Target, a SnoaL-like domain-containing protein from Nocardioides: MAETVQLLTTYAESIATRDWTRLRAVLADTTVVTLLHTGEQYDADGFVAFNRDYDGGWVFTADEVVDGGERGVLRAHVELEGETFHVATFASLDATSDRLTDLVEVWTEAVSPHPARG

Starting binder, a 94-residue minibinder: VPEAKTLEEVIEAFLEFYRQFDGSPQSYAQKFNKAAPLLAQAVRLGYTEDDLRREFARVYDERYGPDPSVTEGDKERAEQRLRRIYRKVKEELQ

Modelled complex:
């Protein structure tokens, strides 16, 4: 029995350990990944390449996986070159393949509070 | 012949890379790869971090000074990133 939370946990571990074969295995063959912050879309293979092909000593850390039943959310962050980046990744269970599908994610950099508010 | 860039030109190029930055680590990695060789040239020419801070303030204000939507916080964040890249490049050149 595959659950979205378990698949998202494996998803996050795969990225954190740079296990691209394992990352590909949790994505349904028909999935589309949408990046909200740019409007870019990738198929499963393209999204694996997107995560694999950027340089630096980045460190991916899963912070939280939210169980919404068939749809879940991973909250994670990346440390890269002294910078912090946050991501929310939404994914659904594809019951046919027992893999993740319909991924939507958004990245942002960590910034200081706006001077007018802090 | 490899060009020596002025510190003003290095900072202008850095600010242009930052205009294109989308807030993701993938975009940051791309911009660092473009900025790092320019900062290496500044290190080789003997520019100090204090030189960077002073010239950054001048160039930034010239580029954005009439724009009221740009805040002091925006300027500080950009400067901190420039200086962070400079420190990493300087360490790598040792």
């Amino acid at each position: 029995m595959a659950e979205t939370v378990q698949l998202l946990t494996t998803y996050a571990e795969s990225i954190a350990t740079r296990d691209w074969t394992r990352l590909r295995a949790v994505l349904a063959d028909t999935t589309v990944v949408t990046l909200l912050h740019t409007g870019e879309q990738y198929d499963a293979d393209g999204f694996v390449a997107f995560n694999r092909d950027y340089d630096g000593g980045w460190v991916f850390t899963a912070d939280e996986v939210v169980d919404g039943g068939e749809r879940g959310v991973l909250r994670a962050h990346v440390e890269l070159e002294g910078e912090t980046f946050h991501v929310a990744t939404f994914a659904s269970l594809d019951a046919t393949s027992d893999r993740l599908t319909d991924l939507v994610e958004v990245w942002t950099e960590a910034v200081s509070p706006h001077p007018a508010r802090g | 012949v490899p060009e020596a860039k002025t510190l003003e030109e290095v900072i202008e190029a850095f600010l242009e890379f930052y205009r294109q930055f989308d807030g993701s680590p993938q975009s940051y990695a791309q911009k660092f790869n473009k900025a790092a060789p320019l900062l290496a040239q500044a290190v080789r020419l003997g520019y100090t971090e204090d030189d960077l801070r002073r010239e950054f303030a001048r160039v930034y204000d010239e580029r954005y000074g009439p724009d009221p939507s740009v805040t002091e916080g925006d300027k500080e964040r950009a400067e901190q990133r420039l200086r962070r890249i400079y420190r990493k490049v300087k360490e790598e050149l040792q």

The site spanned target strands bearing Val78, Leu80, Phe85 and Trp107, the helical Phe50, the loop residue Tyr54, and three acids, Glu81, Glu83 and Glu109. The binder's helix 2 and the loop before it covered the hydrophobic part, while helix 4 faced the acids. All structures and binding outcomes here were computed, and none was measured. Mutations refer to the binder, and each trial was compared with the baseline, the best design up to then.

Trial 1, F32S, was predicted to stabilize the complex. In helix 2, Phe32 had only grazed the target's Glu81, and serine made no steady contact. The binder's Arg84 now lay against Glu81 and hydrogen-bonded to its backbone, so removing the ring may have let helix 4 settle. F32S entered the baseline.

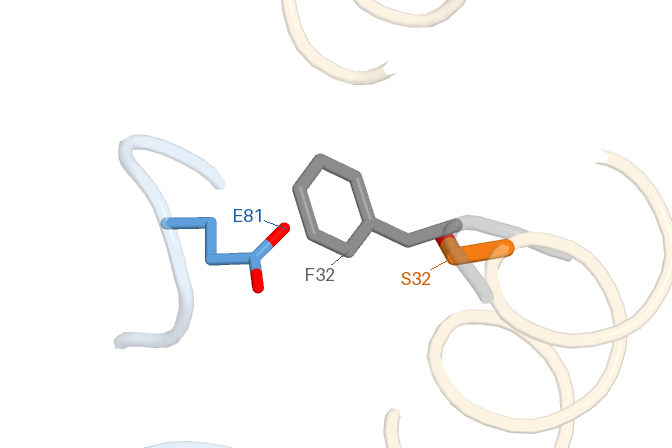
F32S near the target's Glu81, with the old side chain gray, the new one orange and target residues blue. The close-ups each come from a single predicted structure, whose polar contacts are dashed; some don't hold up in repeat predictions, and the text doesn't count them.

Trial 2, R84Y, brought a large predicted loss and left no reliable pose. Arg84 had formed a salt bridge with the target's Glu83 as well as its bond to Glu81. Tyrosine lacks the charge that probably suited this acidic patch.

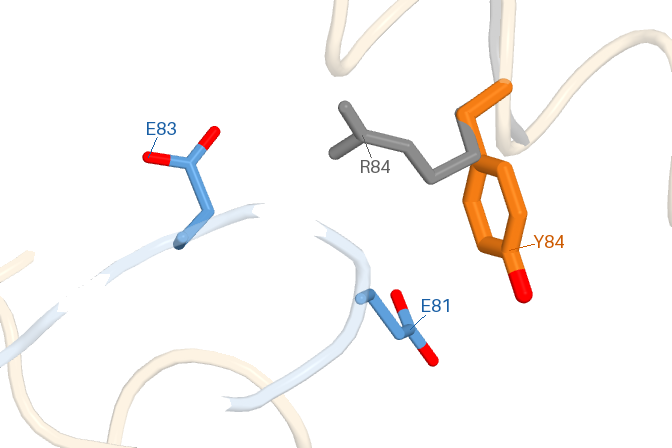
R84Y laid onto the earlier design's pose, beside target Glu81 and Glu83.

In trial 3, A29K+R77G+K88D, the modelled interaction got much weaker and the binder's placement became uncertain. Ala29 had rested against the target's Tyr54, Arg77 had touched Val111, and Lys88 had paired with Glu81. Crowding, a deleted side chain and a reversed charge were all plausible causes.

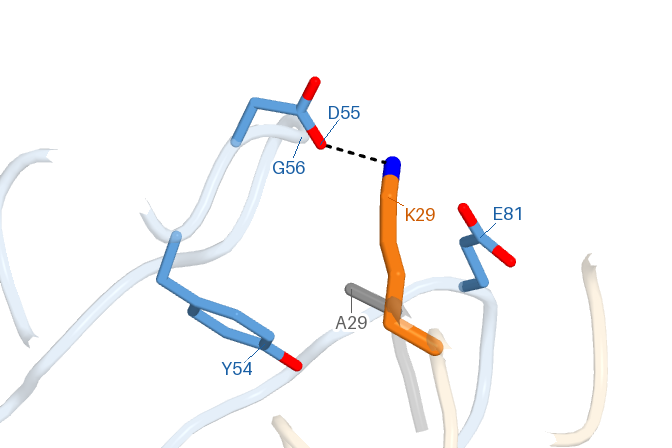
A29K with target Tyr54, Asp55, Gly56 and Glu81.

Trial 4, S24D+P25R+R84K, was predicted to be strongly deleterious, with no dependable pose. Ser24 had leaned on the target's Trp107, and Pro25 had nestled among Tyr54, Val78, Phe85 and Trp107. Charges would likely fit poorly there, while lysine kept Arg84's charge with fewer hydrogen-bond donors. The three effects could not be separated.

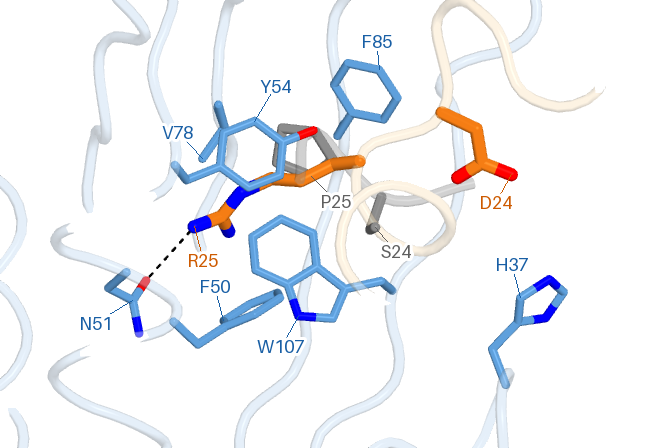
P25R and S24D among target Tyr54, Val78, Phe85 and Trp107.

Trial 5, Y28S+A29M+T71L, was predicted to destabilize the complex greatly, and no clear arrangement emerged. Tyr28 had spanned the target's Leu80, Glu81, Glu83 and Phe85 and hydrogen-bonded to Glu81, a reach serine cannot match. The other mutations enlarged Ala29, beside Tyr54, and the loop residue Thr71, beside the target's His114 and Pro115, and may have contributed.

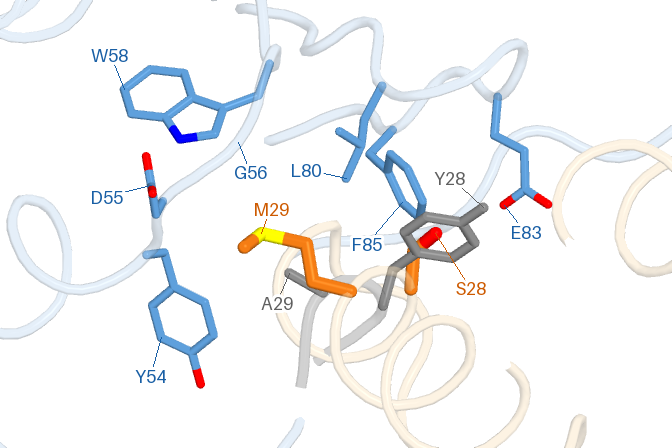
Y28S and A29M with target Tyr54, Leu80, Glu83 and Phe85.

The trial 6 variant, G23S, was predicted to bind more weakly. Gly23 had made a backbone-to-backbone hydrogen bond with the target's Glu109, whereas serine bonded to the backbone of Trp107 and touched Thr108. The binder's Gln26 gained a bond to Asn51, and its Asn33 lost one to Asp55. A side chain here seemed to shift the loop unfavorably.

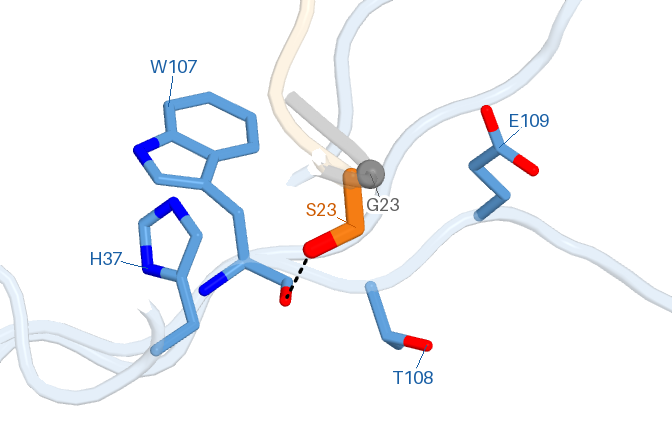
G23S beside target Trp107, Thr108 and Glu109.

Trial 7, A29E, gave a large predicted loss, with the pose unresolved. This single mutation replaced the methyl group that had rested on the target's Tyr54. Glutamate was probably too long for the space, and its charge may also have clashed with the target's nearby Asp55.

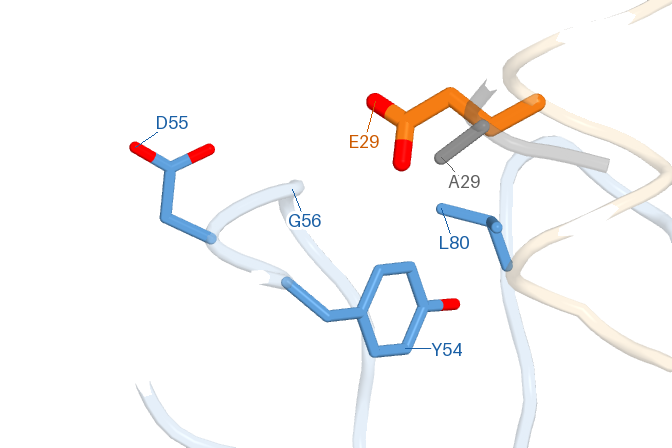
A29E with target Tyr54, Asp55, Gly56 and Leu80.

For trial 8, P25R+Y28S+R77L, the modelled interaction was far weaker, and the binder found no convincing position. Pro25 and Tyr28, its two broadest hydrophobic contacts, were replaced together, along with Arg77 next to the target's Val111. Losing that core could explain the result, though no mutation was isolated.

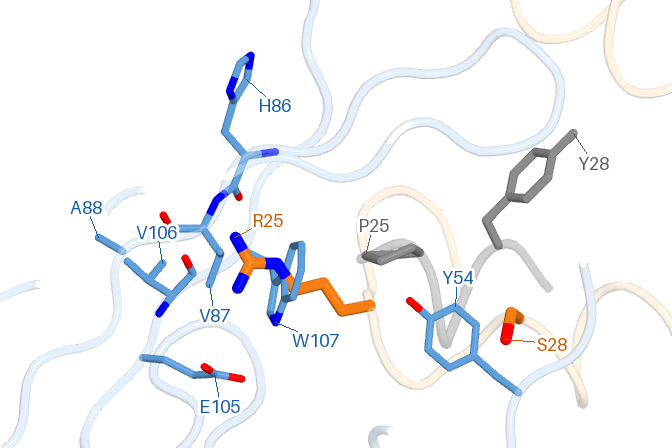
P25R and Y28S laid onto the earlier design's pose, with target Tyr54, Val87 and Trp107.

Trial 9, A4V+D22S+Q26H, was predicted to be highly deleterious and yielded no trustworthy pose. Ala4 had made no lasting target contact, but Asp22 had lain against the target's His37 and Thr38, and Gln26 against Phe50 and Tyr54. Shortening Asp22 or fitting a rigid ring at position 26 may have disturbed those contacts.

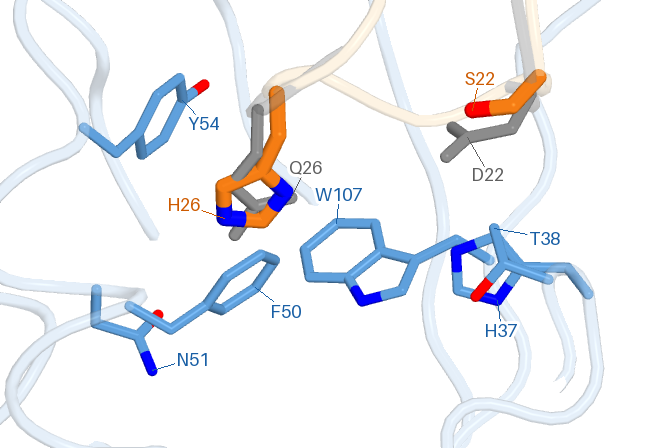
Q26H and D22S with target His37, Thr38, Phe50 and Tyr54.

Trial 10, F21G+G23Q+S24T, was predicted to destabilize the complex. Phe21 had touched the target's Phe85 and Glu109, while glycine only brushed Glu109. Gln23 met the target's His37 in place of Gly23's backbone bond, and Thr24 kept the Trp107 contact. The binder's Asp22 and Arg77 lost their partners, suggesting a wider shift.

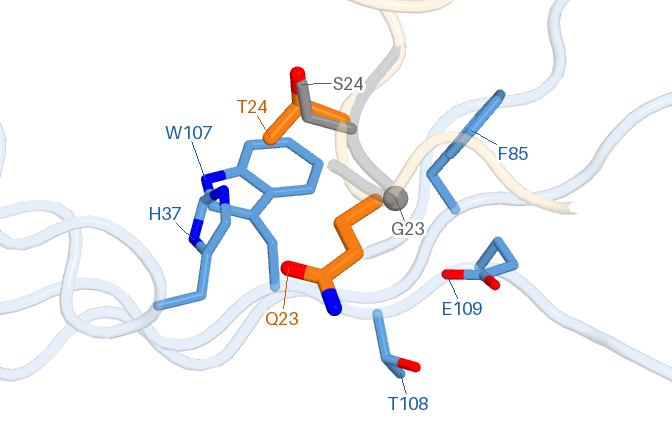
G23Q and S24T with target His37, Trp107 and Glu109.

The trial 11 variant, S24K+Q26V+A29R, was predicted to bind far more weakly and could not be placed reliably. Long, charged side chains replaced the small ones against the target's Trp107 and Tyr54, and branched valine replaced Gln26 beside Phe50. This aromatic surface may have had little room for such changes.

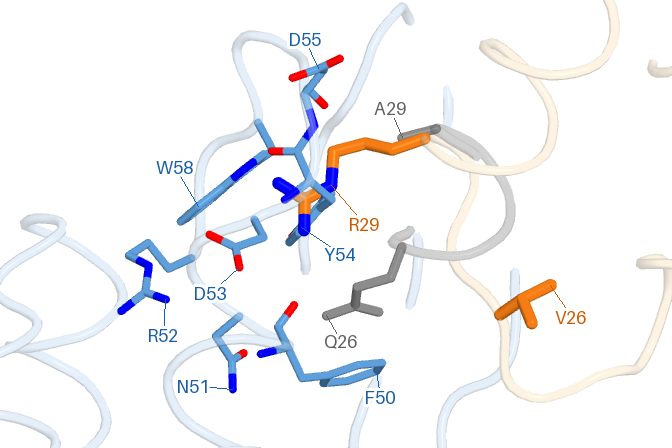
A29R and Q26V laid onto the earlier design's pose, near target Phe50, Tyr54 and Asp55.

Trial 12, P68D, was predicted to be roughly neutral. Neither proline nor aspartate at this loop position contacted the target steadily, which probably explained the tolerance. The baseline kept Pro68.

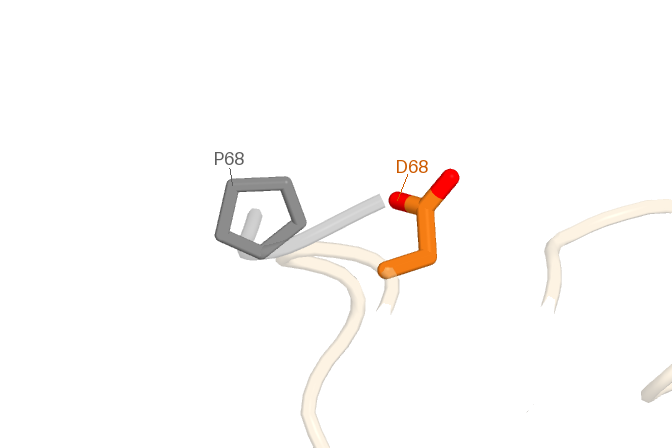
P68D with the old binder laid onto the new pose and no target residue close enough to draw.

In trial 13, Q26L, the modelled interaction got much weaker and the pose became doubtful. Gln26 had lain along the target's Phe50 and Tyr54, so leucine might have seemed a natural fit. The position apparently needed glutamine's slender shape or polar tip more than added hydrophobicity.

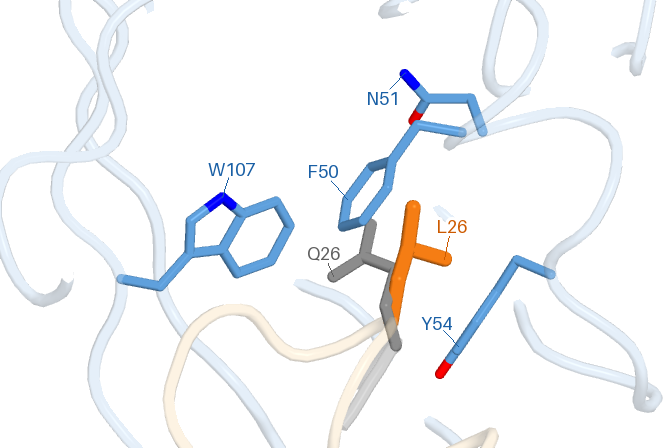
Q26L with target Phe50, Asn51, Tyr54 and Trp107.

Trial 14, D22N+G23L+Y28S, produced a large predicted loss, without a settled pose. It neutralized Asp22 beside the target's His37 and Thr38, added bulk at Gly23, and removed the Tyr28 ring from Leu80 and Phe85. Every variant carrying Y28S had fared badly, but always with other mutations present.

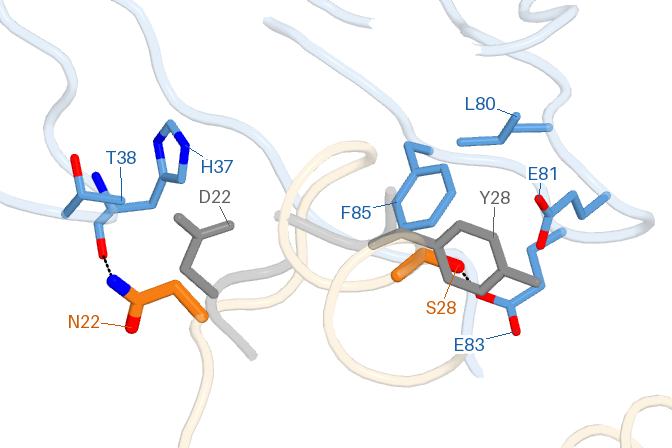
D22N and Y28S with target His37, Thr38, Leu80 and Phe85.

Trial 15, F21M, was predicted to be beneficial. Phe21's contacts with the target's Phe85 and Glu109 disappeared, and methionine made no steady replacements, so the contacts did not explain the gain. F21M joined F32S in the baseline.

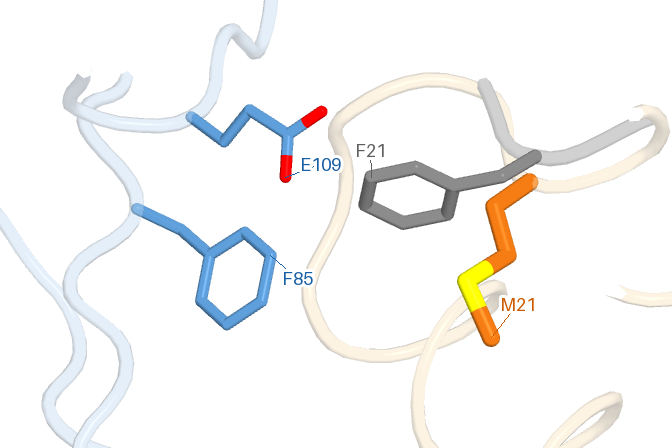
F21M near target Phe85 and Glu109.

The trial 16 variant, V10I+S32R+Y60F, was predicted to bind more tightly. Where Ser32 had made no steady contact, arginine formed salt bridges with the target's Asp55 and Glu81 and hydrogen-bonded to the Asp55 backbone. The binder's Gln26 gained a bond to the Phe50 backbone, and its Asp22 no longer sat near the like-charged Glu40. Gly23 lost its backbone bond, however, and Arg84 no longer lay against Glu81. Arg32 offered the likeliest explanation, but positions 10 and 60, in helices 1 and 3 without steady target contact, could have helped indirectly. All three mutations were carried forward.

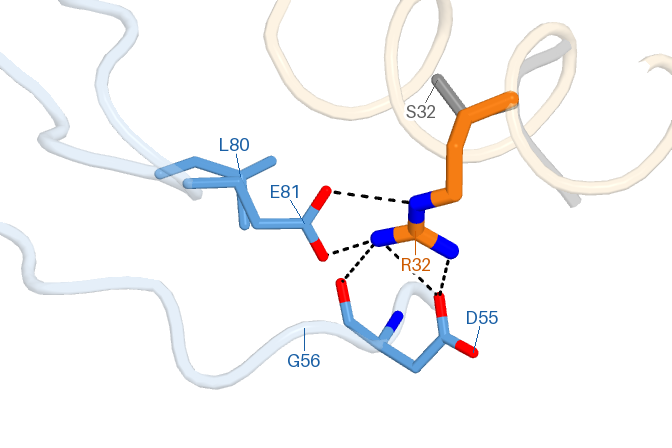
S32R with target Asp55, Gly56, Leu80 and Glu81.

Trial 17, Y18S+Q20K+K34R, was predicted to be strongly deleterious. None of these positions, two in helix 1 and one in helix 2, contacted the target steadily before or after, so the interface offered no explanation. Losing the Tyr18 ring may have loosened the binder's own fold.

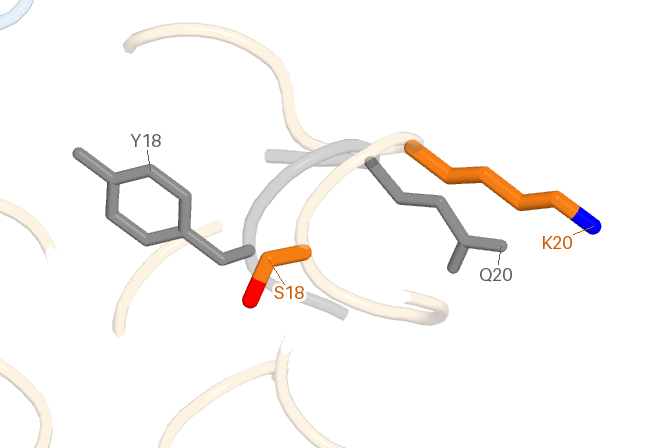
Y18S and Q20K, with no target residue close enough to draw.

The best design was that of trial 16, which differed from the start by V10I+F21M+F32R+Y60F. It was predicted to bind far more tightly than the starting binder, and its interface was modelled with confidence.

Final binder: VPEAKTLEEIIEAFLEFYRQMDGSPQSYAQKRNKAAPLLAQAVRLGYTEDDLRREFARVFDERYGPDPSVTEGDKERAEQRLRRIYRKVKEELQ

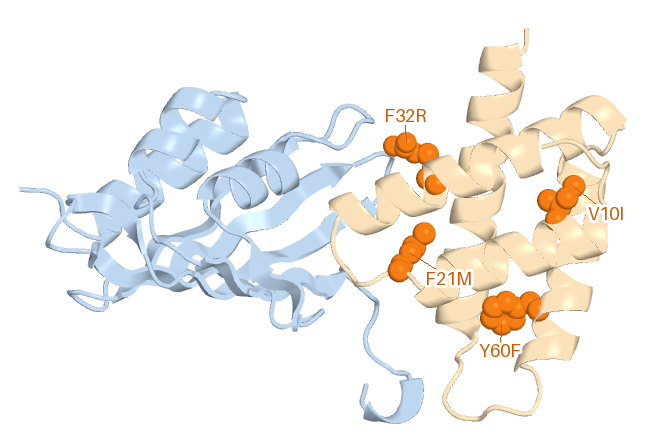
The final complex, with the target pale blue, the binder pale orange and side chains differing from the start as orange spheres.

The predictions favored a closely fitted core on helix 2: compact Pro25 among the target's Tyr54, Val78, Phe85 and Trp107, the broad Tyr28 ring across Leu80 and Phe85, slender, polar Gln26 along Phe50, and small Ala29 against Tyr54. Single mutations supported the choices at 26 and 29, while the evidence for 25 and 28 came from contacts and combined mutations. In the preceding loop, the models preferred methionine at 21 and glycine at 23, even though Gly23's backbone bond proved dispensable, and they retained Asp22 and a small residue at 24.

Around that core, the predictions favored positive charge facing the target's acids, with the binder's Arg32 between Asp55 and Glu81, Arg81 against Glu83 and Glu109, and Arg84 against Glu83. They argued against aromatic rings at 32 and 84, leucine at 26, and long or charged side chains pushed into the aromatic surface. Even positions away from the target were not always safe to change.